Side-chain swaps in an antibody against a bacterial YkoF domain protein

The surface this antibody Fv covers consists of a helix rich in charged residues, the strands and loops beside it, and the nonpolar side chains between them. It belongs to a bacterial thiamin/hydroxymethyl pyrimidine-binding YkoF putative domain-containing protein.

Target: MISCQVALYPLATKEFDQVIVEALDAVKPLKEEGLTIEVGSMSTIFKGPDDLVWKAVRLLFDTAKQNGQQIVLNTQISNECGCDL

Starting design: VH: EVQLVESGGGLVQPGGSLRLSCAASGFEIVFDLMNWVRQAPGKGLEWVGEIFHHLPGITTHYAESVKGRFTISRDDSKNSLYLQMNSLKTEDTAVYYCARLNQYITPYSTEDERKDPWGQGTTVTVSS VL: DIVMTQTPLSLSVTPGQPASISCKSSQSLLSSYGKNRLNWVLQKPGQSPQRLIYEASNRDSGVPDRFSGSGSGTDFTLKISRVEAEDVGVYYCMQVYDLYTFGQGTKLEIK

Predicted starting complex, target first:
Amino acid sequence: MISCQVALYPLATKEFDQVIVEALDAVKPLKEEGLTIEVGSMSTIFKGPDDLVWKAVRLLFDTAKQNGQQIVLNTQISNECGCDL
Amino acid sequence: EVQLVESGGGLVQPGGSLRLSCAASGFEIVFDLMNWVRQAPGKGLEWVGEIFHHLPGITTHYAESVKGRFTISRDDSKNSLYLQMNSLKTEDTAVYYCARLNQYITPYSTEDERKDPWGQGTTVTVSS
Amino acid sequence: DIVMTQTPLSLSVTPGQPASISCKSSQSLLSSYGKNRLNWVLQKPGQSPQRLIYEASNRDSGVPDRFSGSGSGTDFTLKISRVEAEDVGVYYCMQVYDLYTFGQGTKLEIK
Repeated sequence: MISCQVALYPLATKEFDQVIVEALDAVKPLKEEGLTIEVGSMSTIFKGPDDLVWKAVRLLFDTAKQNGQQIVLNTQISNECGCDL
Repeated sequence: EVQLVESGGGLVQPGGSLRLSCAASGFEIVFDLMNWVRQAPGKGLEWVGEIFHHLPGITTHYAESVKGRFTISRDDSKNSLYLQMNSLKTEDTAVYYCARLNQYITPYSTEDERKDPWGQGTTVTVSS
Repeated sequence: DIVMTQTPLSLSVTPGQPASISCKSSQSLLSSYGKNRLNWVLQKPGQSPQRLIYEASNRDSGVPDRFSGSGSGTDFTLKISRVEAEDVGVYYCMQVYDLYTFGQGTKLEIK
């Protein structure tokens, strides 16, 4: 079980909301595989099994960069999940 | 069954405050573009504001007519959206709807995510 | 602020006849992704609003094919090829390009 805080910054576009929505839509189905997505006022954290969290981060990045879209994906990863089920 | 149910409407005097609630079922509001829209008696629809998950966190936007007086919030544990209305004016008299307005249809959108459910509305009357 | 202007504001139609509603925006609604950020919404009497058309021309699931949307940029049209009694209500165009703005609405009535 690991946690990853994510922040996605589309660059040089007025359509940054579109980029964010599409990337989140691509990741949301992983919730059915056990991914937890914690959303705070200033943070978003993926929690779950190691391979699933890495899959979610990769999917977020790959979806956001489609069609030549330049992006920055900031991540902070911990093996201290803080998972309280 | 995707549903939105508003509550908390009522009669309030000018300058007063009121808090509206919107309970969502059949989907999780945390990742959706949730909105408040109002309709004054005999008038058209007017957008009030949105709450949006803007990685890293939450962002809100408001119509100029309510900016500084209204605050949108949500409680993800209760799957509920809120509208705090302060400094109410007679011009704020309306039926208030909560709605999911998914303006960004994506290749990953499911059939349910393409839907724009609206609640039944709750009436706010601002009168002396 | 994007201003949305609908014409006509009221429309009375004999059943079976066509209807056409115009919507004009004060600036282009064409996104850099090639999408027209314009929706059509219907509010039937005593009901909550419901979306009919998204991205100017795409019908939502369950919307009859007698409804069609067209246009691009600043000029948009909703057409009903044959009006039926169930089509009565108020039709709004709605820009979703920069936040949200509704047109004034077009009330459709049956003669």

All structures and outcomes here are computed, and none has been confirmed by experiment. Numbering runs sequentially along each chain. Antibody residues are marked heavy or light, and all others belong to the target. Each variant is made from the incumbent, the best design so far.

1. Q: Heavy Ser109, in CDR-H3, only grazes Asp25 on the target helix. Does heavy S109L make the antibody a weaker predicted binder?
A: No, a stronger one, and the swap is kept. Leucine rests against Asp25, and heavy Glu113 no longer lies near that like charge. Added packing and reduced repulsion may both help.

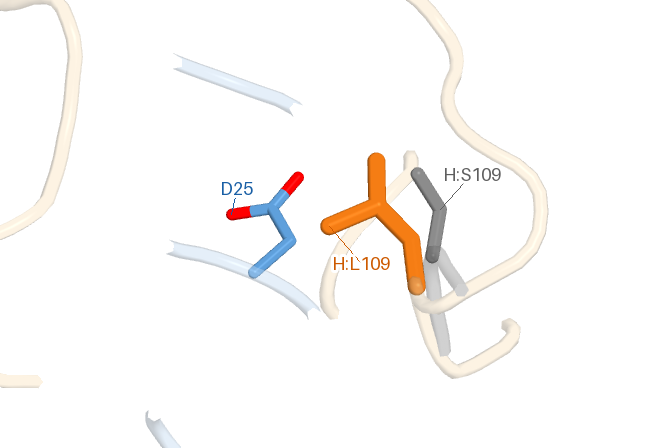
Heavy S109L beside Asp25, with the old side chain gray, the new one orange and the target blue. Only one of the repeated predictions is pictured each time, with dashes for its possible hydrogen bonds; a bond that most other predictions lack is treated as absent in the text.

2. Q: In CDR-H3, heavy Tyr104 lies against Asp17, Gln18 and Val21, while heavy Thr106 touches Glu22 and hydrogen-bonds to Asp25. In which direction do heavy Y104W and T106I push predicted binding?
A: Sharply downward, so the incumbent stays. The variant has no reliable placement on the target. The larger ring may fit poorly, or isoleucine's lack of a hydroxyl may be the cost.

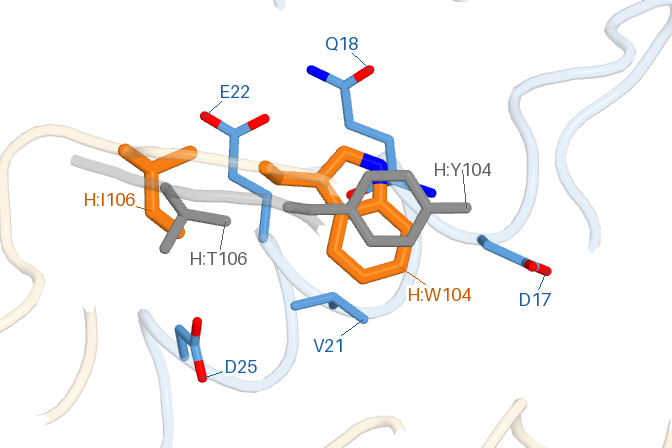
Heavy Y104W and T106I with target Asp17, Gln18, Val21, Glu22 and Asp25.

3. Q: Heavy Glu28, in CDR-H1, forms a salt bridge with Lys31, and heavy Thr106 bonds to Asp25. Do heavy E28G and T106I compromise predicted binding relative to the incumbent?
A: Yes, severely, and both are dropped. Again no trustworthy pose emerges. Suspicion falls on heavy T106I, shared with variant 2, although it is never tested alone.

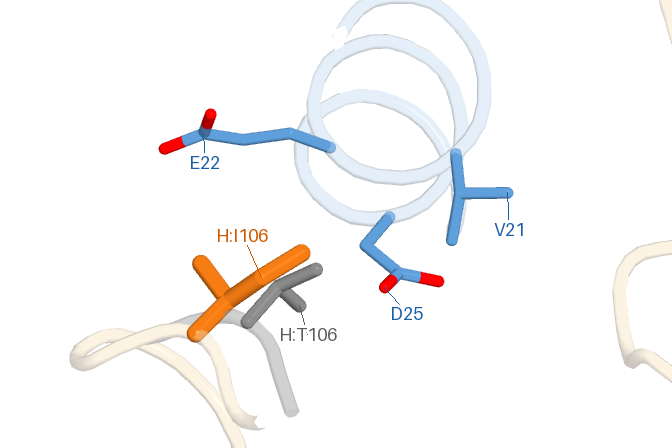
Heavy T106I with target Val21, Glu22 and Asp25.

4. Q: Heavy Phe31, in CDR-H1, sits against Lys28, Lys31 and Ile37, while heavy Asp112, in CDR-H3, has no lasting target contact. Is the interaction likely to be reinforced by heavy F31W and D112E?
A: Yes, the predicted gain is large, and both are carried forward. Tryptophan keeps the old partners and adds Val27, while heavy Val30 reaches Ile37 and heavy Ile58 gains a backbone bond to Gly40. The salt bridge from heavy Glu28 is lost. Since heavy Glu112 also makes no lasting contact, the likelier cause is the larger ring filling space between helix and strand.

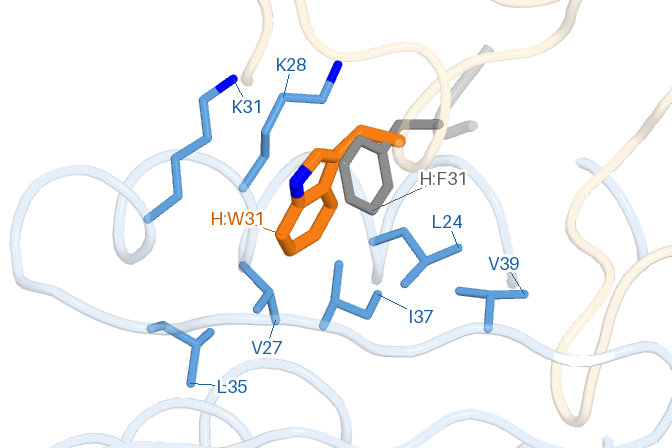
Heavy F31W among target residues including Val27, Lys28, Lys31 and Ile37.

5. Q: Heavy Trp31 touches Val27, Lys28, Lys31 and Ile37, and light Tyr33, in CDR-L1, leans on Glu15 and Gln18. Where does the variant with heavy W31F and light Y33R stand in predicted binding?
A: Behind the incumbent. Arginine forms a salt bridge with Glu22 in place of the tyrosine's packing, and phenylalanine falls short of Val27. Either loss could explain the decline.

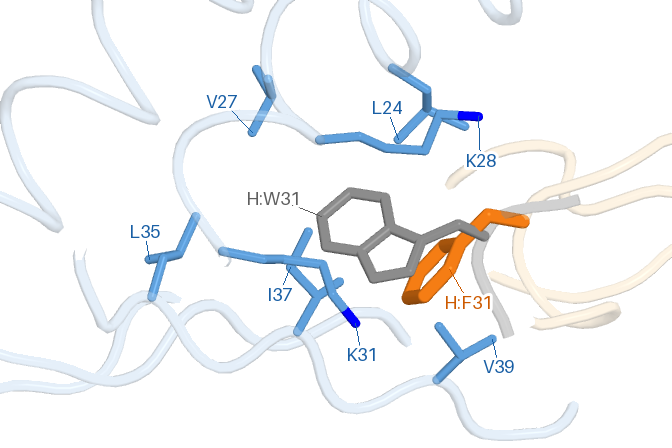
Heavy W31F among target residues including Val27, Lys28, Lys31 and Ile37.

6. Q: Heavy Trp31 spans from Val27, Lys28 and Lys31 on the helix to Ile37 on a strand. Does heavy W31T make the antibody a weaker predicted binder?
A: Yes, weaker, so tryptophan stays. Threonine reaches only Lys28 and Ile37, and the return of heavy Glu28's salt bridge does not compensate. This lone swap suggests that a large side chain is useful here.

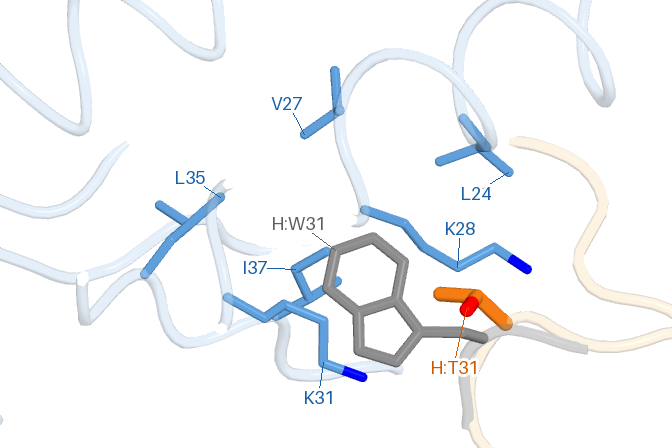
Heavy W31T with target Leu24, Val27, Lys28, Lys31, Leu35 and Ile37.

7. Q: Heavy Tyr104 covers Asp17, Gln18 and Val21. In which direction does heavy Y104D push predicted binding?
A: Far downward, and the swap is discarded. No dependable pose is available to inspect, but aspartate plausibly uncovers Val21 and brings a negative charge near Asp17.

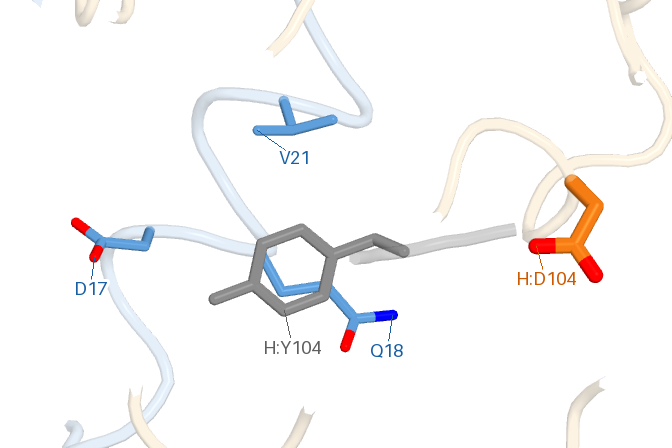
Heavy Y104D laid onto the earlier design's pose, with target Asp17, Gln18 and Val21.

8. Q: Heavy Leu55, in CDR-H2, nestles among Leu8, Ile20, Leu24, Thr44 and Leu60, while heavy Trp31 reaches Val27 and its neighbours. Do heavy W31F and L55M compromise predicted binding?
A: Yes, greatly, and neither is kept. The Val27 contact disappears, and methionine trades Leu8 and Ile20 for Val6. The fall exceeds that of variant 5, which also carries heavy W31F, hinting that branched leucine suits this pocket better.

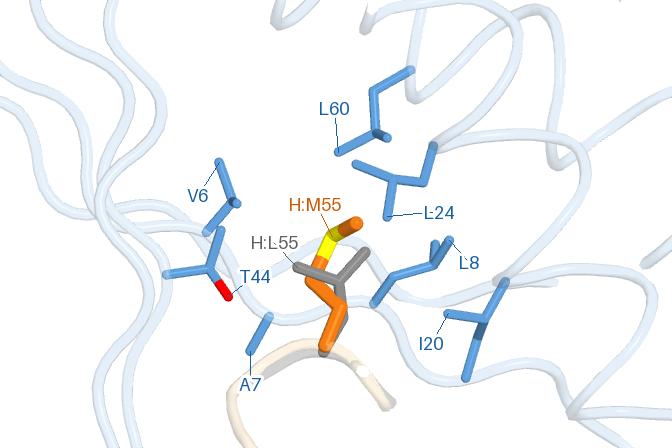
Heavy L55M among target residues including Val6, Leu8, Ile20 and Leu24.

9. Q: Heavy Asp32, in CDR-H1, forms a salt bridge with Lys28, and heavy His54, in CDR-H2, brushes Leu8 and Ile20. Is the interaction likely to be reinforced by heavy D32F and H54T?
A: Yes, it is predicted to strengthen, and this variant becomes the incumbent. Phenylalanine lies against Lys28, while threonine remains as marginal as histidine. Heavy Leu55 gains a backbone hydrogen bond with Leu8, and heavy Glu28 pairs with Lys31 again. The ring may suit lysine's hydrocarbon stem, or threonine may let CDR-H2 settle closer.

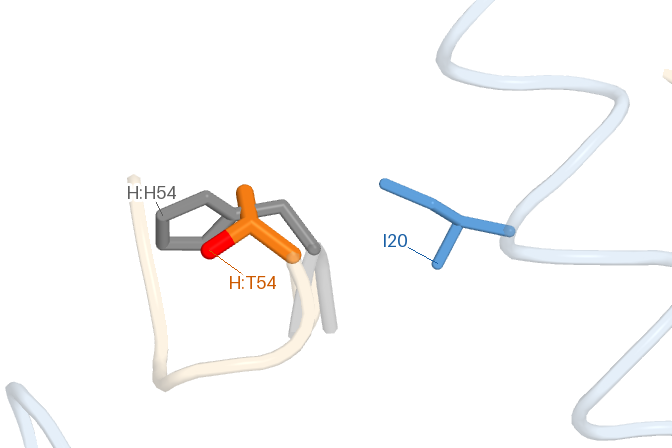
Heavy H54T beside target Ile20.

10. Q: Heavy Leu55 fills its nonpolar pocket and bonds to Leu8, while heavy Ile58 touches Val39 and makes backbone bonds with Gly40 and Ser41. Where does the variant with heavy L55Y and I58M stand in predicted binding?
A: Far behind the incumbent. Tyrosine keeps the pocket contacts and adds Val6, and methionine still meets Val39, but both positions lose their backbone bonds. The new side chains probably shift the loop out of alignment.

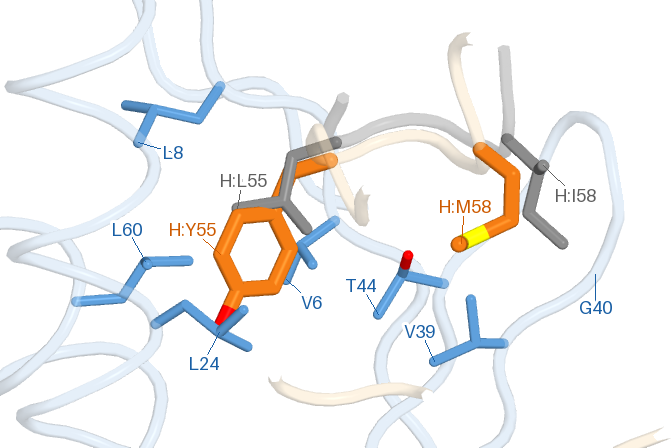
Heavy L55Y and I58M with target residues including Val6, Leu8, Val39 and Gly40.

11. Q: Heavy Pro56, in CDR-H2, touches Ala7 and makes backbone bonds with Ser43 and Thr44, while light Tyr97, in CDR-L3, has no consistent contact. Do heavy P56D and light Y97F make the antibody a weaker predicted binder?
A: Yes, much weaker, and both are dropped. Aspartate only skims the target, without proline's bonds, and heavy Leu55's backbone bond moves from Leu8 to Thr44. Phenylalanine scarcely reaches Glu15. Proline's rigidity may be what holds CDR-H2 in register.

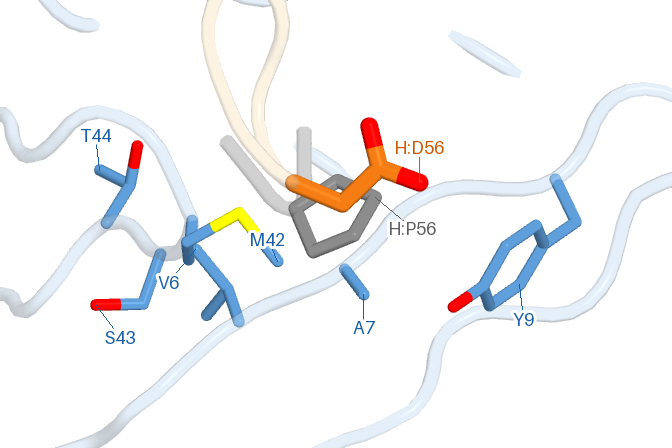
Heavy P56D with target Val6, Ala7, Tyr9, Met42, Ser43 and Thr44.

12. Q: Heavy Phe52, in CDR-H2, rests against Asp17. In which direction does heavy F52R push predicted binding?
A: Upward, and the swap is kept. Arginine forms a salt bridge with Asp17, whose carboxylate is probably better matched by a positive charge than by a nonpolar ring.

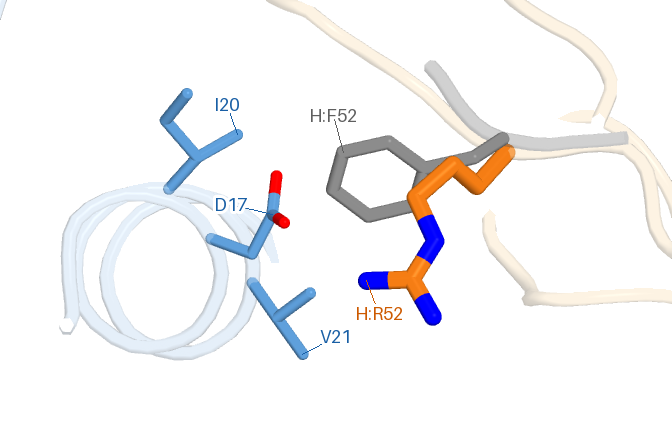
Heavy F52R with target Asp17, Ile20 and Val21.

13. Q: Heavy Phe32 lies against Lys28. Does heavy F32Q compromise predicted binding relative to the incumbent?
A: Yes, by a wide margin, so phenylalanine stays. Glutamine hardly meets Lys28, and heavy Val30 leaves Ile37. Contacts gained elsewhere do not compensate, which suggests that the ring helps seat CDR-H1.

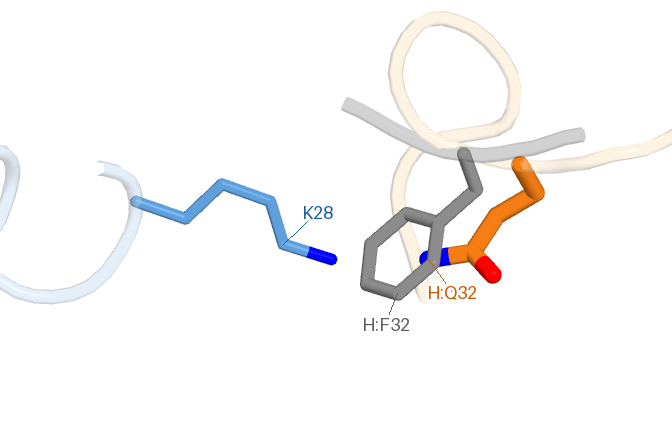
Heavy F32Q beside target Lys28.

14. Q: Heavy Glu113, in CDR-H3, presses against Lys28 and forms a salt bridge with it. Is the interaction likely to be reinforced by heavy E113D?
A: No, it is predicted to stay about the same, and the incumbent remains. Aspartate pairs with Lys31 instead, while heavy Glu28 loses its bridge to that residue. Either lysine seems an adequate partner.

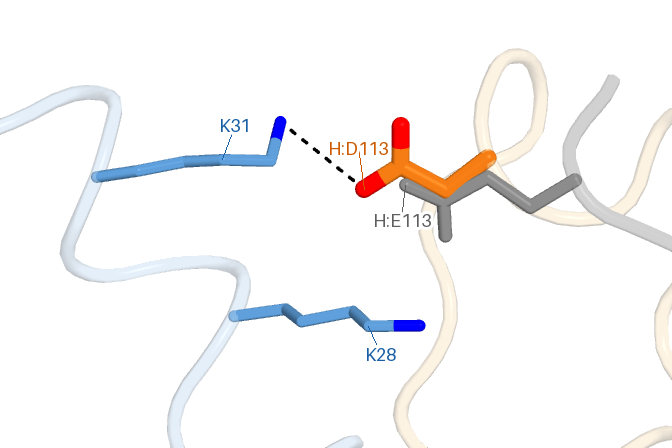
Heavy E113D with target Lys28 and Lys31.

15. Q: Heavy Thr106 touches Glu22 and Asp25 and hydrogen-bonds to the latter. Where does the heavy T106S variant stand in predicted binding?
A: Behind the incumbent, so threonine stays. Serine makes the same contacts, which leaves the decline unexplained. Threonine's methyl group may help orient the hydroxyl.

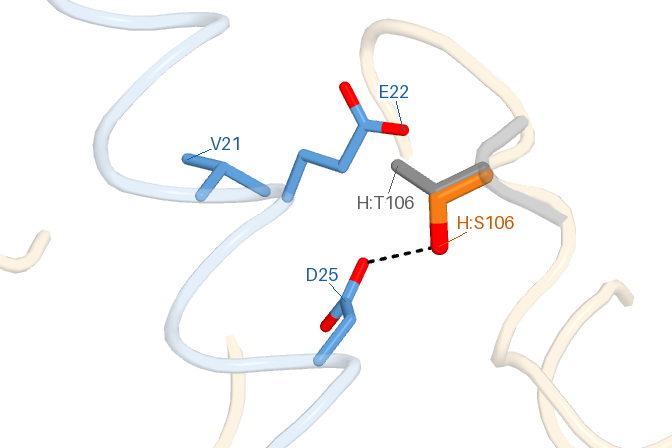
Heavy T106S with target Val21, Glu22 and Asp25.

The best design overall is variant 12, which carries heavy F31W, D32F, F52R, H54T, S109L and D112E. It is predicted to bind far better than the start, and its interface is modelled with confidence.

Final design: VH: EVQLVESGGGLVQPGGSLRLSCAASGFEIVWFLMNWVRQAPGKGLEWVGEIRHTLPGITTHYAESVKGRFTISRDDSKNSLYLQMNSLKTEDTAVYYCARLNQYITPYLTEEERKDPWGQGTTVTVSS VL: DIVMTQTPLSLSVTPGQPASISCKSSQSLLSSYGKNRLNWVLQKPGQSPQRLIYEASNRDSGVPDRFSGSGSGTDFTLKISRVEAEDVGVYYCMQVYDLYTFGQGTKLEIK

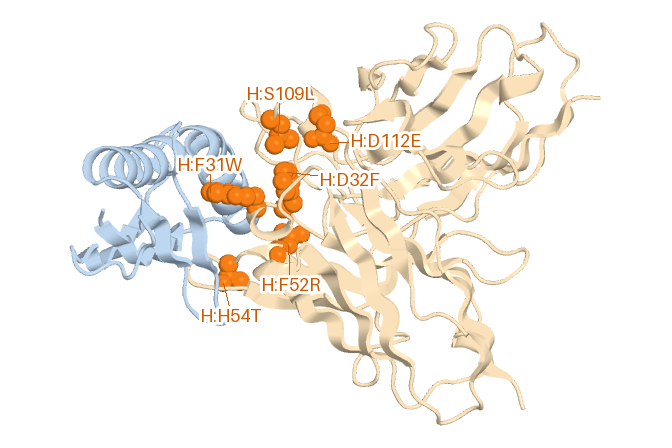
The final complex, with the target pale blue, the antibody pale orange and side chains that differ from the start as orange spheres.

Against this target, the predictions favor large aromatic side chains in CDR-H1: heavy Trp31 between Val27 and Ile37, and heavy Phe32 against Lys28. In CDR-H2 they favor a positive heavy Arg52 opposite Asp17, heavy Leu55 in the nonpolar pocket, and the backbone bonds made by heavy Leu55, Pro56 and Ile58. Along the helix they favor heavy Tyr104 over Val21, heavy Thr106 and Leu109 at Asp25, and an acid of either length at heavy position 113.

They disfavor smaller polar residues at heavy positions 31 and 32, aspartate at heavy 104 and serine at heavy 106. Evidence from paired swaps, which is less certain, also argues against isoleucine at heavy 106 and against changes that disturb CDR-H2's backbone bonds, even when they add side-chain contacts.